# Recognition of a head-tail joining protein by a helical minibinder

Phe14 lies on a helix of the head-tail joining protein from Candidatus Desulfatibia profunda, within a hydrophobic surface that includes Leu7, Phe15 and Phe20. Acidic target residues, among them Asp10, Glu19, Glu22 and Glu101, border this surface.

Target sequence: MTFSSQLTTDLAVFFNTDEFAETVIYTATGGIAASITAIVTREGEGQEPYVRGIFTATALVLVKKSEVATPRHGDIYAFDSQTWEHDPGRGVVYEDAQLYEVALRRVD

Starting 80-residue minibinder: QSSEAVRTLDRIWRFARKHPKDRKKLMSLYAPLRDLVRDPAVSPPLRRLIRFVIDRADSLTPEDMVTHFQLLAAIGRKLQ

Folding the sequences together gives this model.
Amino acid sequence: MTFSSQLTTDLAVFFNTDEFAETVIYTATGGIAASITAIVTREGEGQEPYVRGIFTATALVLVKKSEVATPRHGDIYAFDSQTWEHDPGRGVVYEDAQLYEVALRRVD
Amino acid sequence: QSSEAVRTLDRIWRFARKHPKDRKKLMSLYAPLRDLVRDPAVSPPLRRLIRFVIDRADSLTPEDMVTHFQLLAAIGRKLQ
Repeated sequence: MTFSSQLTTDLAVFFNTDEFAETVIYTATGGIAASITAIVTREGEGQEPYVRGIFTATALVLVKKSEVATPRHGDIYAFDSQTWEHDPGRGVVYEDAQLYEVALRRVD
Repeated sequence: QSSEAVRTLDRIWRFARKHPKDRKKLMSLYAPLRDLVRDPAVSPPLRRLIRFVIDRADSLTPEDMVTHFQLLAAIGRKLQ
């Protein structure tokens, strides 16, 4: 028994789609669409006070490396009946051994 | 109320990520979590998750504790 195997078991509690996580359709750049489980934090339609005009909705997703192996510019996430893209400016905002946190912006 | 719990979880996560291998410092973060689990303003699903995290502490490496704190902070923001 290792501490790593305990975390893997624990991830199922956090990524429970009945409570905390959501099914998201993920399409890697150049790849095919796949169903993944993500913890989605919706940041809303950001209003940067009059800096660059149009403001679109942004979100953060926590995803498992087993489902999103190499997040990069060009990746597409579908949820809320909308298309979201890997934010080219923010992108991967955090990474550990098991997870990525990725910033997204909605494609209008 | 829920924003107070979310701010506390965010502070725990921000502290934890600065000390990802320091078991002693990370173990100190379970005290504020125990306060939150007793806070009547915390919603039942979030309270259940905080209790789960507390119960797992002795089974985790320091880095895995940091992962738990990240997930708890993210879910706390989601549930508000």

The binder engaged the site mainly through helices 3 and 4. Binding was never measured, and all structures and outcomes described here were computed. Each design was made from, and compared with, the best sequence at that point, termed the template. Edits always refer to the binder.

## The acidic rim and the target's N-terminal helix

Design 1 carried R56H/S59E/I75V/R77E. Arg56 and Arg77 had formed salt bridges with target Asp10 and Glu101, Ser59 had touched target Gln6, and Ile75 had rested on target Phe14, Phe20 and Ile39. Through these edits, predicted affinity fell sharply. Both bridges disappeared, Val75 retained only target Phe20, and several unedited residues left target Phe14, suggesting losses in both charge pairing and burial.

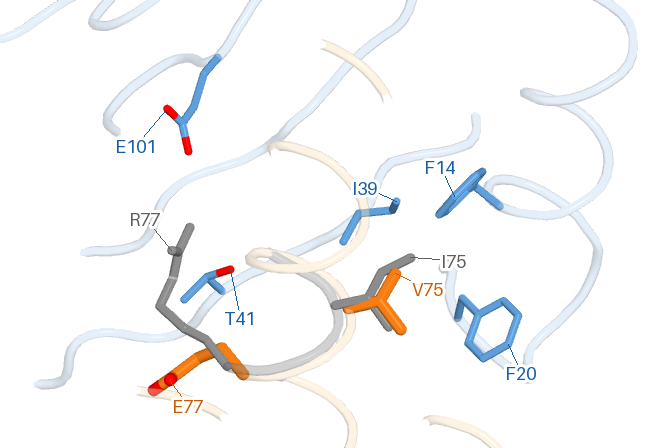
I75V/R77E, with old side chains in gray, new ones in orange, and target Phe14, Phe20, Ile39 and Glu101 in blue. In every panel, a dashed line is a polar contact in that particular model; the description keeps to bonds found in a majority of the models.

Design 2, R23V/D58M/L60V/D64V, changed two residues without steady contacts, plus Leu60 and Asp64, which had touched target Gln6 and Leu7. Taken together, the edits appeared to disfavor modelled binding. Val64 added target Phe3, but Val60 left target Gln6 and packing around target Asp10 loosened, which may have outweighed the gain.

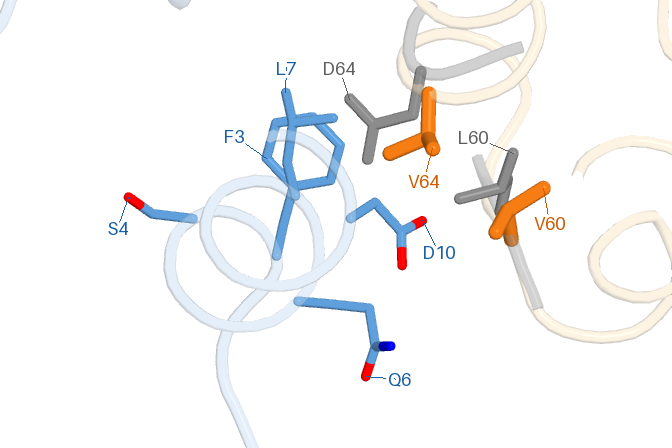
L60V/D64V beside target Phe3, Gln6, Leu7 and Asp10.

## The hydrophobic center and its flanks

Design 3 introduced Q70Y/L71E/A74G/I75M along helix 4. Gln70 had met target Tyr94, Leu71 had nestled against target Phe14, Phe15 and Leu99, Ala74 had skimmed the target's strands, and Ile75 had reached target Phe14, Phe20 and Ile39. The set amounted to a large downgrade in predicted binding. No reliable complex emerged, plausibly because burying glutamate among hydrophobic side chains is costly.

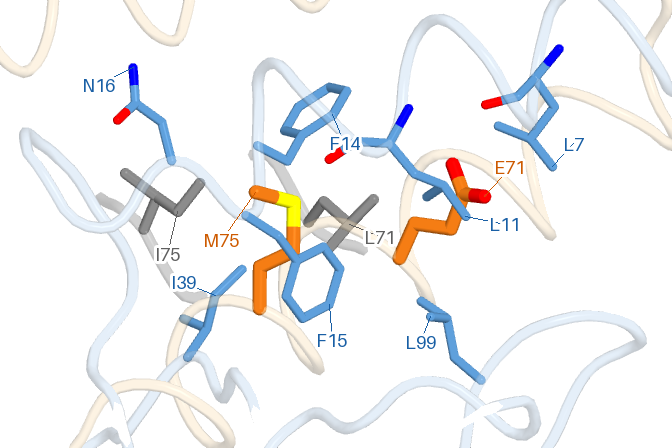
L71E/I75M laid onto the template's pose, with target Phe14, Phe15, Ile39 and Leu99.

Design 4, W13I/R56H/T67H/I75L, replaced residues contacting target Tyr94, Asp10, Asp96 and Phe20, respectively. Benchmarked against the template, it ranked far lower for predicted binding and could not be placed with confidence. Removing both the Arg56 salt bridge and Thr67, which hydrogen-bonded to target Asp96, was a possible cause.

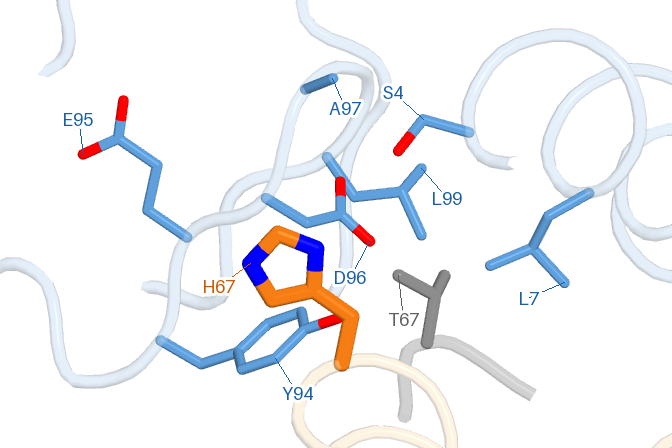
T67H near target Leu7, Asp96 and Leu99.

In design 5, D58E/L60E/Q70N/L71A, Asp58 had lacked a partner, Leu60 and Gln70 had touched target Gln6 and Tyr94, and Leu71 had occupied the hydrophobic center. With these edits, computed affinity dropped steeply, and the binding mode was unresolved. Alanine probably left a cavity where Leu71 had been.

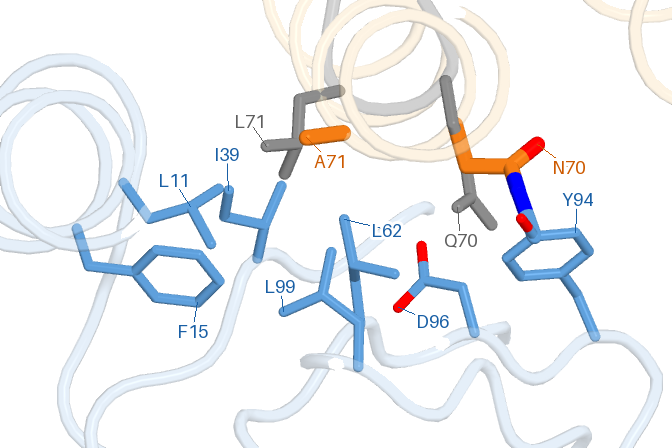
Q70N/L71A with target Phe15, Tyr94 and Leu99.

Design 6 combined R23H/L49I/F52Q/L72V. Leu49 had covered target Phe14 and Phe20, and Phe52 target Asp10, Val13 and Phe14; the other two had made little or no contact. As a group, the edits appeared strongly unfavorable to predicted binding. No dependable pose resulted, perhaps because glutamine covered the target helix poorly.

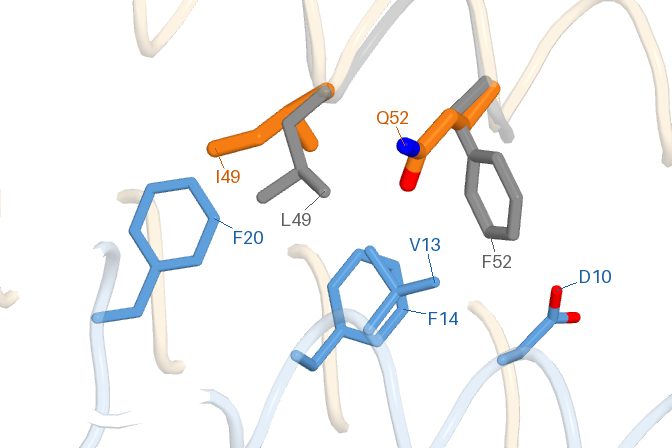
L49I/F52Q facing target Asp10, Val13, Phe14 and Phe20.

Design 7, L60H/L71F/K78R, altered Leu60 beside target Gln6, the central Leu71, and Lys78, which had paired with target Glu22 and hydrogen-bonded to the target's Val40 backbone. It represented a major downgrade in modelled binding, with no trustworthy pose. Hydrophobicity alone may not suffice at position 71, where a ring could be too bulky.

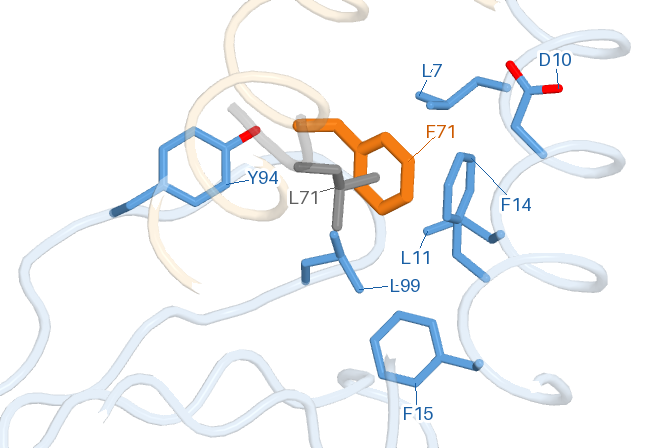
L71F among target Leu11, Phe14, Phe15 and Leu99.

Design 8 carried V66A/L71E/A74S/K78S. Val66 and Ala74 had only grazed the target, whereas Leu71 had met its central phenylalanines and Lys78 its Glu22. Against the template, predicted binding ranked much lower, and the binder's placement was uncertain. A buried charge and a lost salt bridge were both plausible contributors.

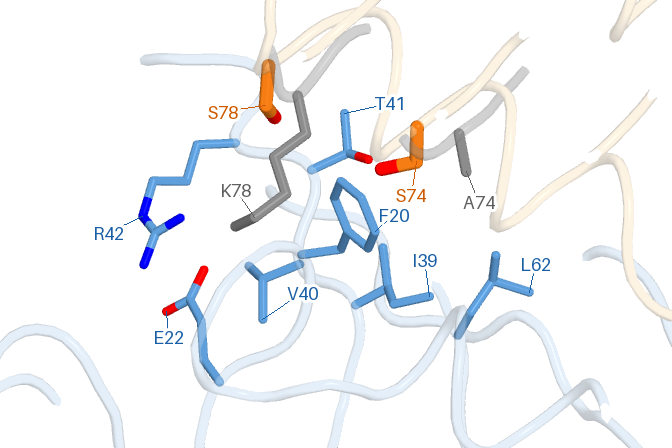
A74S/K78S laid onto the template's pose, with target Glu22, Ile39 and Val40.

Design 9, F52L/S59A/T61S/L72H, changed Phe52 over target Val13 and Phe14, Ser59 beside target Gln6, the noncontacting Thr61, and Leu72 at the edge of target Phe14. So modified, the binder lost much of its predicted affinity. Without a reliable complex the cause remained open, although polar His72 may have disturbed the surrounding packing.

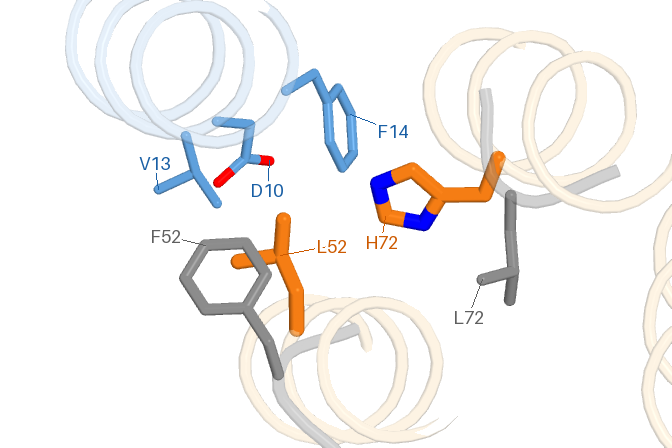
F52L/L72H near target Asp10, Val13 and Phe14.

## The target's Glu19–Phe20 loop and neighboring surfaces

Design 10 introduced P45R/L46F/Q70A. In helix 3, Pro45 had brushed target Phe20 and Leu46 had lacked a steady contact, while Gln70 in helix 4 had touched target Tyr94. Taken together, the edits appeared to favor predicted binding, and this design became the template. Arg45 lay against target Glu19 and Phe20 and formed a salt bridge with the glutamate, which binder Arg48 released. Phe46 reached target Phe20, and Ala70 kept target Tyr94. Fuller coverage of the loop was a likely explanation, though no edit was isolated.

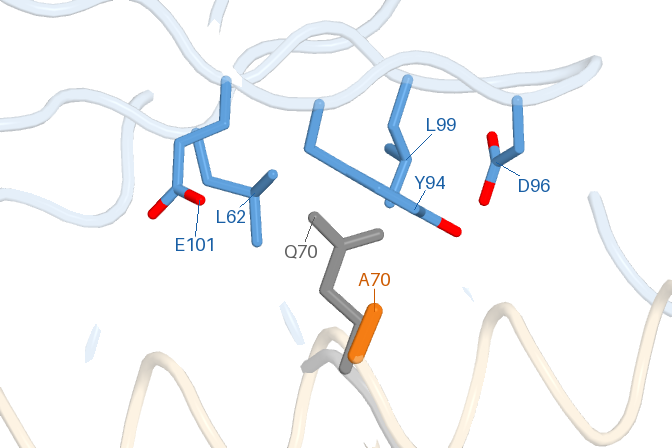
Q70A beside target Tyr94, Asp96 and Leu99.

Design 11, S43N/L49K/H68Y, replaced the noncontacting Ser43, Leu49 on target Phe14 and Phe20, and His68, which had touched target Phe14 and hydrogen-bonded to target Asp10. The set was roughly neutral for predicted binding and was not retained. Lys49 paired with target Glu19 and Tyr68 added target Leu7, but binder Arg45 and Phe46 lost loop contacts, possibly cancelling the benefit.

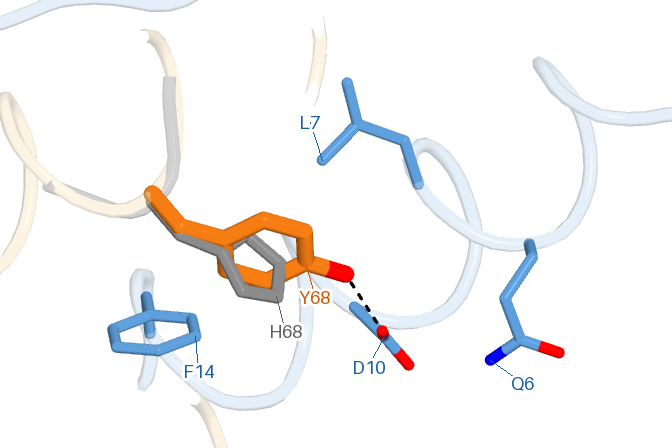
H68Y with target Leu7, Asp10 and Phe14.

Design 12, F46M/R56I/L79F, changed two residues on target Phe20 and the arginine paired with target Asp10. Compared with the template, it ranked far lower for computed binding and gave no credible pose. Isoleucine's inability to pair with aspartate offered one explanation.

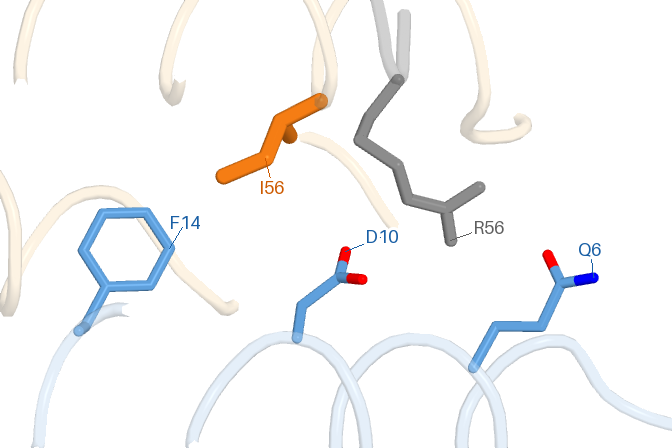
R56I laid onto the template's pose, with target Gln6, Asp10 and Phe14.

In design 13, R45I/R56N/D64F/A70I, the arginines had bridged to target Glu19 and Asp10, while Asp64 and Ala70 had touched target Leu7 and Tyr94. Through these edits, expected affinity fell markedly. Asn56 hydrogen-bonded to target Gln6 and Phe64 added target Gln98, but these contacts apparently could not replace the two arginines' charge pairs.

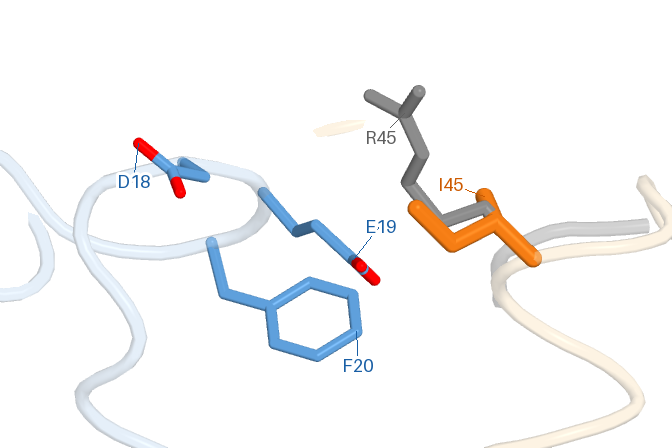
R45I against target Asp18, Glu19 and Phe20.

Design 14 carried F52W/S59L/K78N/L79N. Phe52 had covered target Asp10 and Val13, Ser59 had grazed target Gln6, and Lys78 and Leu79 had rested on target Phe20. Collectively, the edits appeared to disfavor predicted binding. Trp52 added target Phe14 and Asn78 made backbone hydrogen bonds, but the bridge to target Glu22 vanished and Asn79 disengaged, probably weakening the end of helix 4 as an anchor.

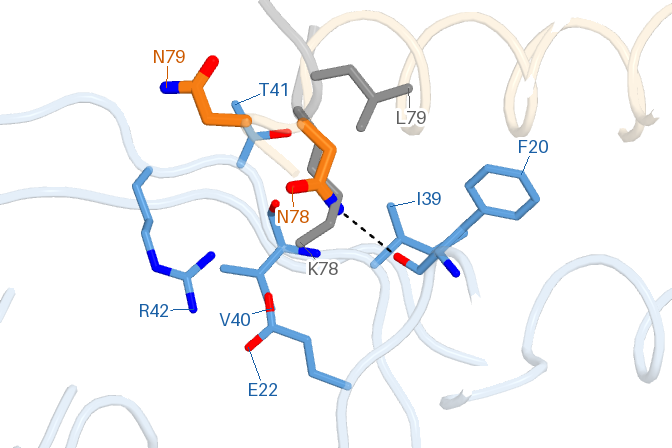
K78N/L79N near target Phe20, Glu22 and Val40.

Design 15, R45I/R56Y/K78Q, replaced the salt-bridge partners of target Glu19, Asp10 and Glu22. It constituted a large downgrade in predicted binding. All three new side chains still touched the target, which suggested that contact without positive charge was insufficient on this acidic rim.

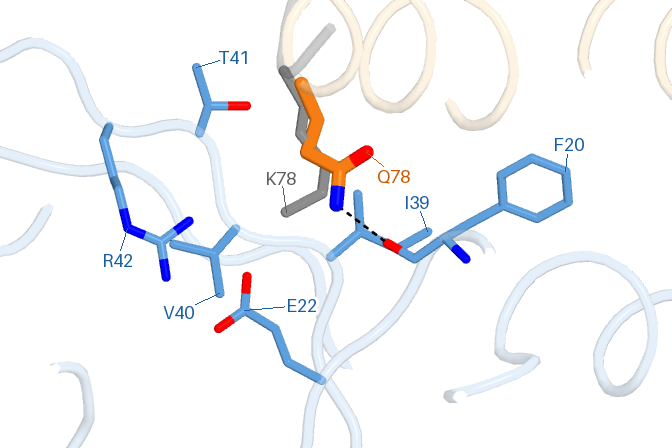
K78Q with target Phe20, Glu22 and Val40.

## The target helix around Asp10 and Phe14, and its surroundings

Design 16, F46Q/F52W/L60M/L71N, altered Phe46 on target Phe20, Phe52 and Leu60 near target Asp10, and Leu71 against target Phe14, Phe15, Leu62 and Leu99. Relative to the template, modelled binding ranked far lower, with no well-defined complex. Asparagine was probably too short and polar for position 71.

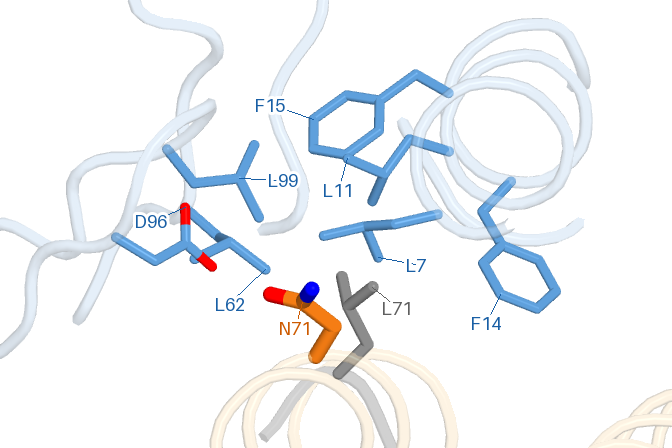
L71N among target Phe14, Phe15, Leu62 and Leu99.

Design 17 introduced R45E/F52L/H68R/I75E. Arg45 had paired with target Glu19, Phe52 and His68 had contacted target Asp10, and Ile75 had met target Phe20 and Ile39. With these edits, predicted affinity declined steeply. Arg68 bridged to target Asp10 but left Phe14, and both glutamates retained only target Phe20. Adding acids opposite an acidic, partly hydrophobic surface was likely costly.

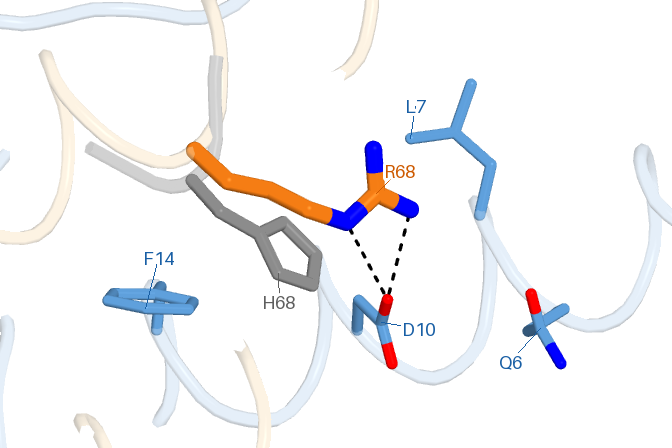
H68R beside target Leu7, Asp10 and Phe14.

In design 18, R45W/L49E/S59T/D64F, Arg45 had bridged to target Glu19, Leu49 had covered target Phe14 and Phe20, and Ser59 and Asp64 had lain near target Gln6 and Leu7. Taken as a set, the edits appeared to disfavor computed binding strongly. Trp45 kept only target Phe20, and Glu49 sat close to target Glu19, presumably introducing repulsion.

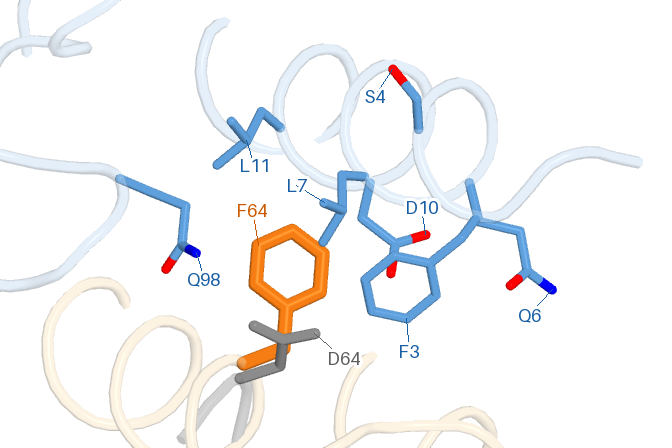
D64F near target Phe3, Leu7 and Gln98.

Design 19 combined L49K/F52L/D55G/H68Y. Leu49 had touched target Phe14 and Phe20, Phe52 target Asp10 and Val13, and His68 target Asp10 and Phe14; Asp55 had no steady partner. The set was an upgrade in predicted binding and was carried forward. Lys49 lay across target Val13 and Phe14 and paired with Glu19, Leu52 added target Phe14, and Tyr68 reached target Leu7 while preserving the Asp10 hydrogen bond. Binder Arg45 traded its salt bridge for a hydrogen bond to the target's Asp18 backbone, and Arg48 regained target Glu19.

Because L49K/H68Y had also appeared in the neutral design 11, the difference presumably involved F52L, D55G or the retention of Ser43. Leucine may have fitted better beside the new lysine and tyrosine, since designs 9 and 17 had carried it without them and fared poorly.

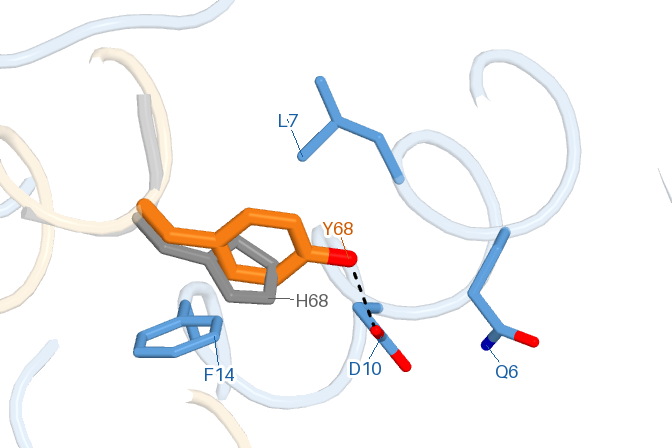
H68Y facing target Gln6, Leu7, Asp10 and Phe14.

## The interface as a whole

Design 19 was the best overall, carrying P45R/L46F/L49K/F52L/D55G/H68Y/Q70A. It was predicted to bind better than the starting design, and its interface was modelled with confidence.

Final sequence: QSSEAVRTLDRIWRFARKHPKDRKKLMSLYAPLRDLVRDPAVSPRFRRKIRLVIGRADSLTPEDMVTYFALLAAIGRKLQ

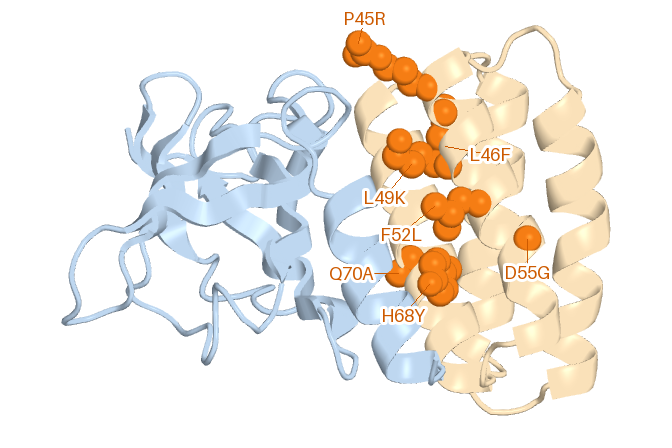
The final complex, with the target in pale blue, the binder in pale orange, and side chains differing from the start as orange spheres.

The predictions favored an aliphatic center on the binder, with Leu71 against target Phe14, Phe15 and Leu99, and Ile75 against target Phe14 and Phe20. Every design altering either position fared far worse, although edits always came in groups, so individual roles remained inferences. Leu52 and Tyr68 extended this surface along the target helix, Leu79 covered target Phe20, and alanine sufficed at position 70.

Around the center, the predictions favored positive charge: Arg56 for target Asp10, Arg45, Arg48 and Lys49 for the target's Glu19 loop, Arg77 for target Glu101, and Lys78 for target Glu22. They argued against exchanging Arg45, Arg56 or Lys78 for neutral side chains, placing acids at binder positions 45, 49, 71, 75 or 77, making position 64 hydrophobic, or changing the size or polarity of Leu71.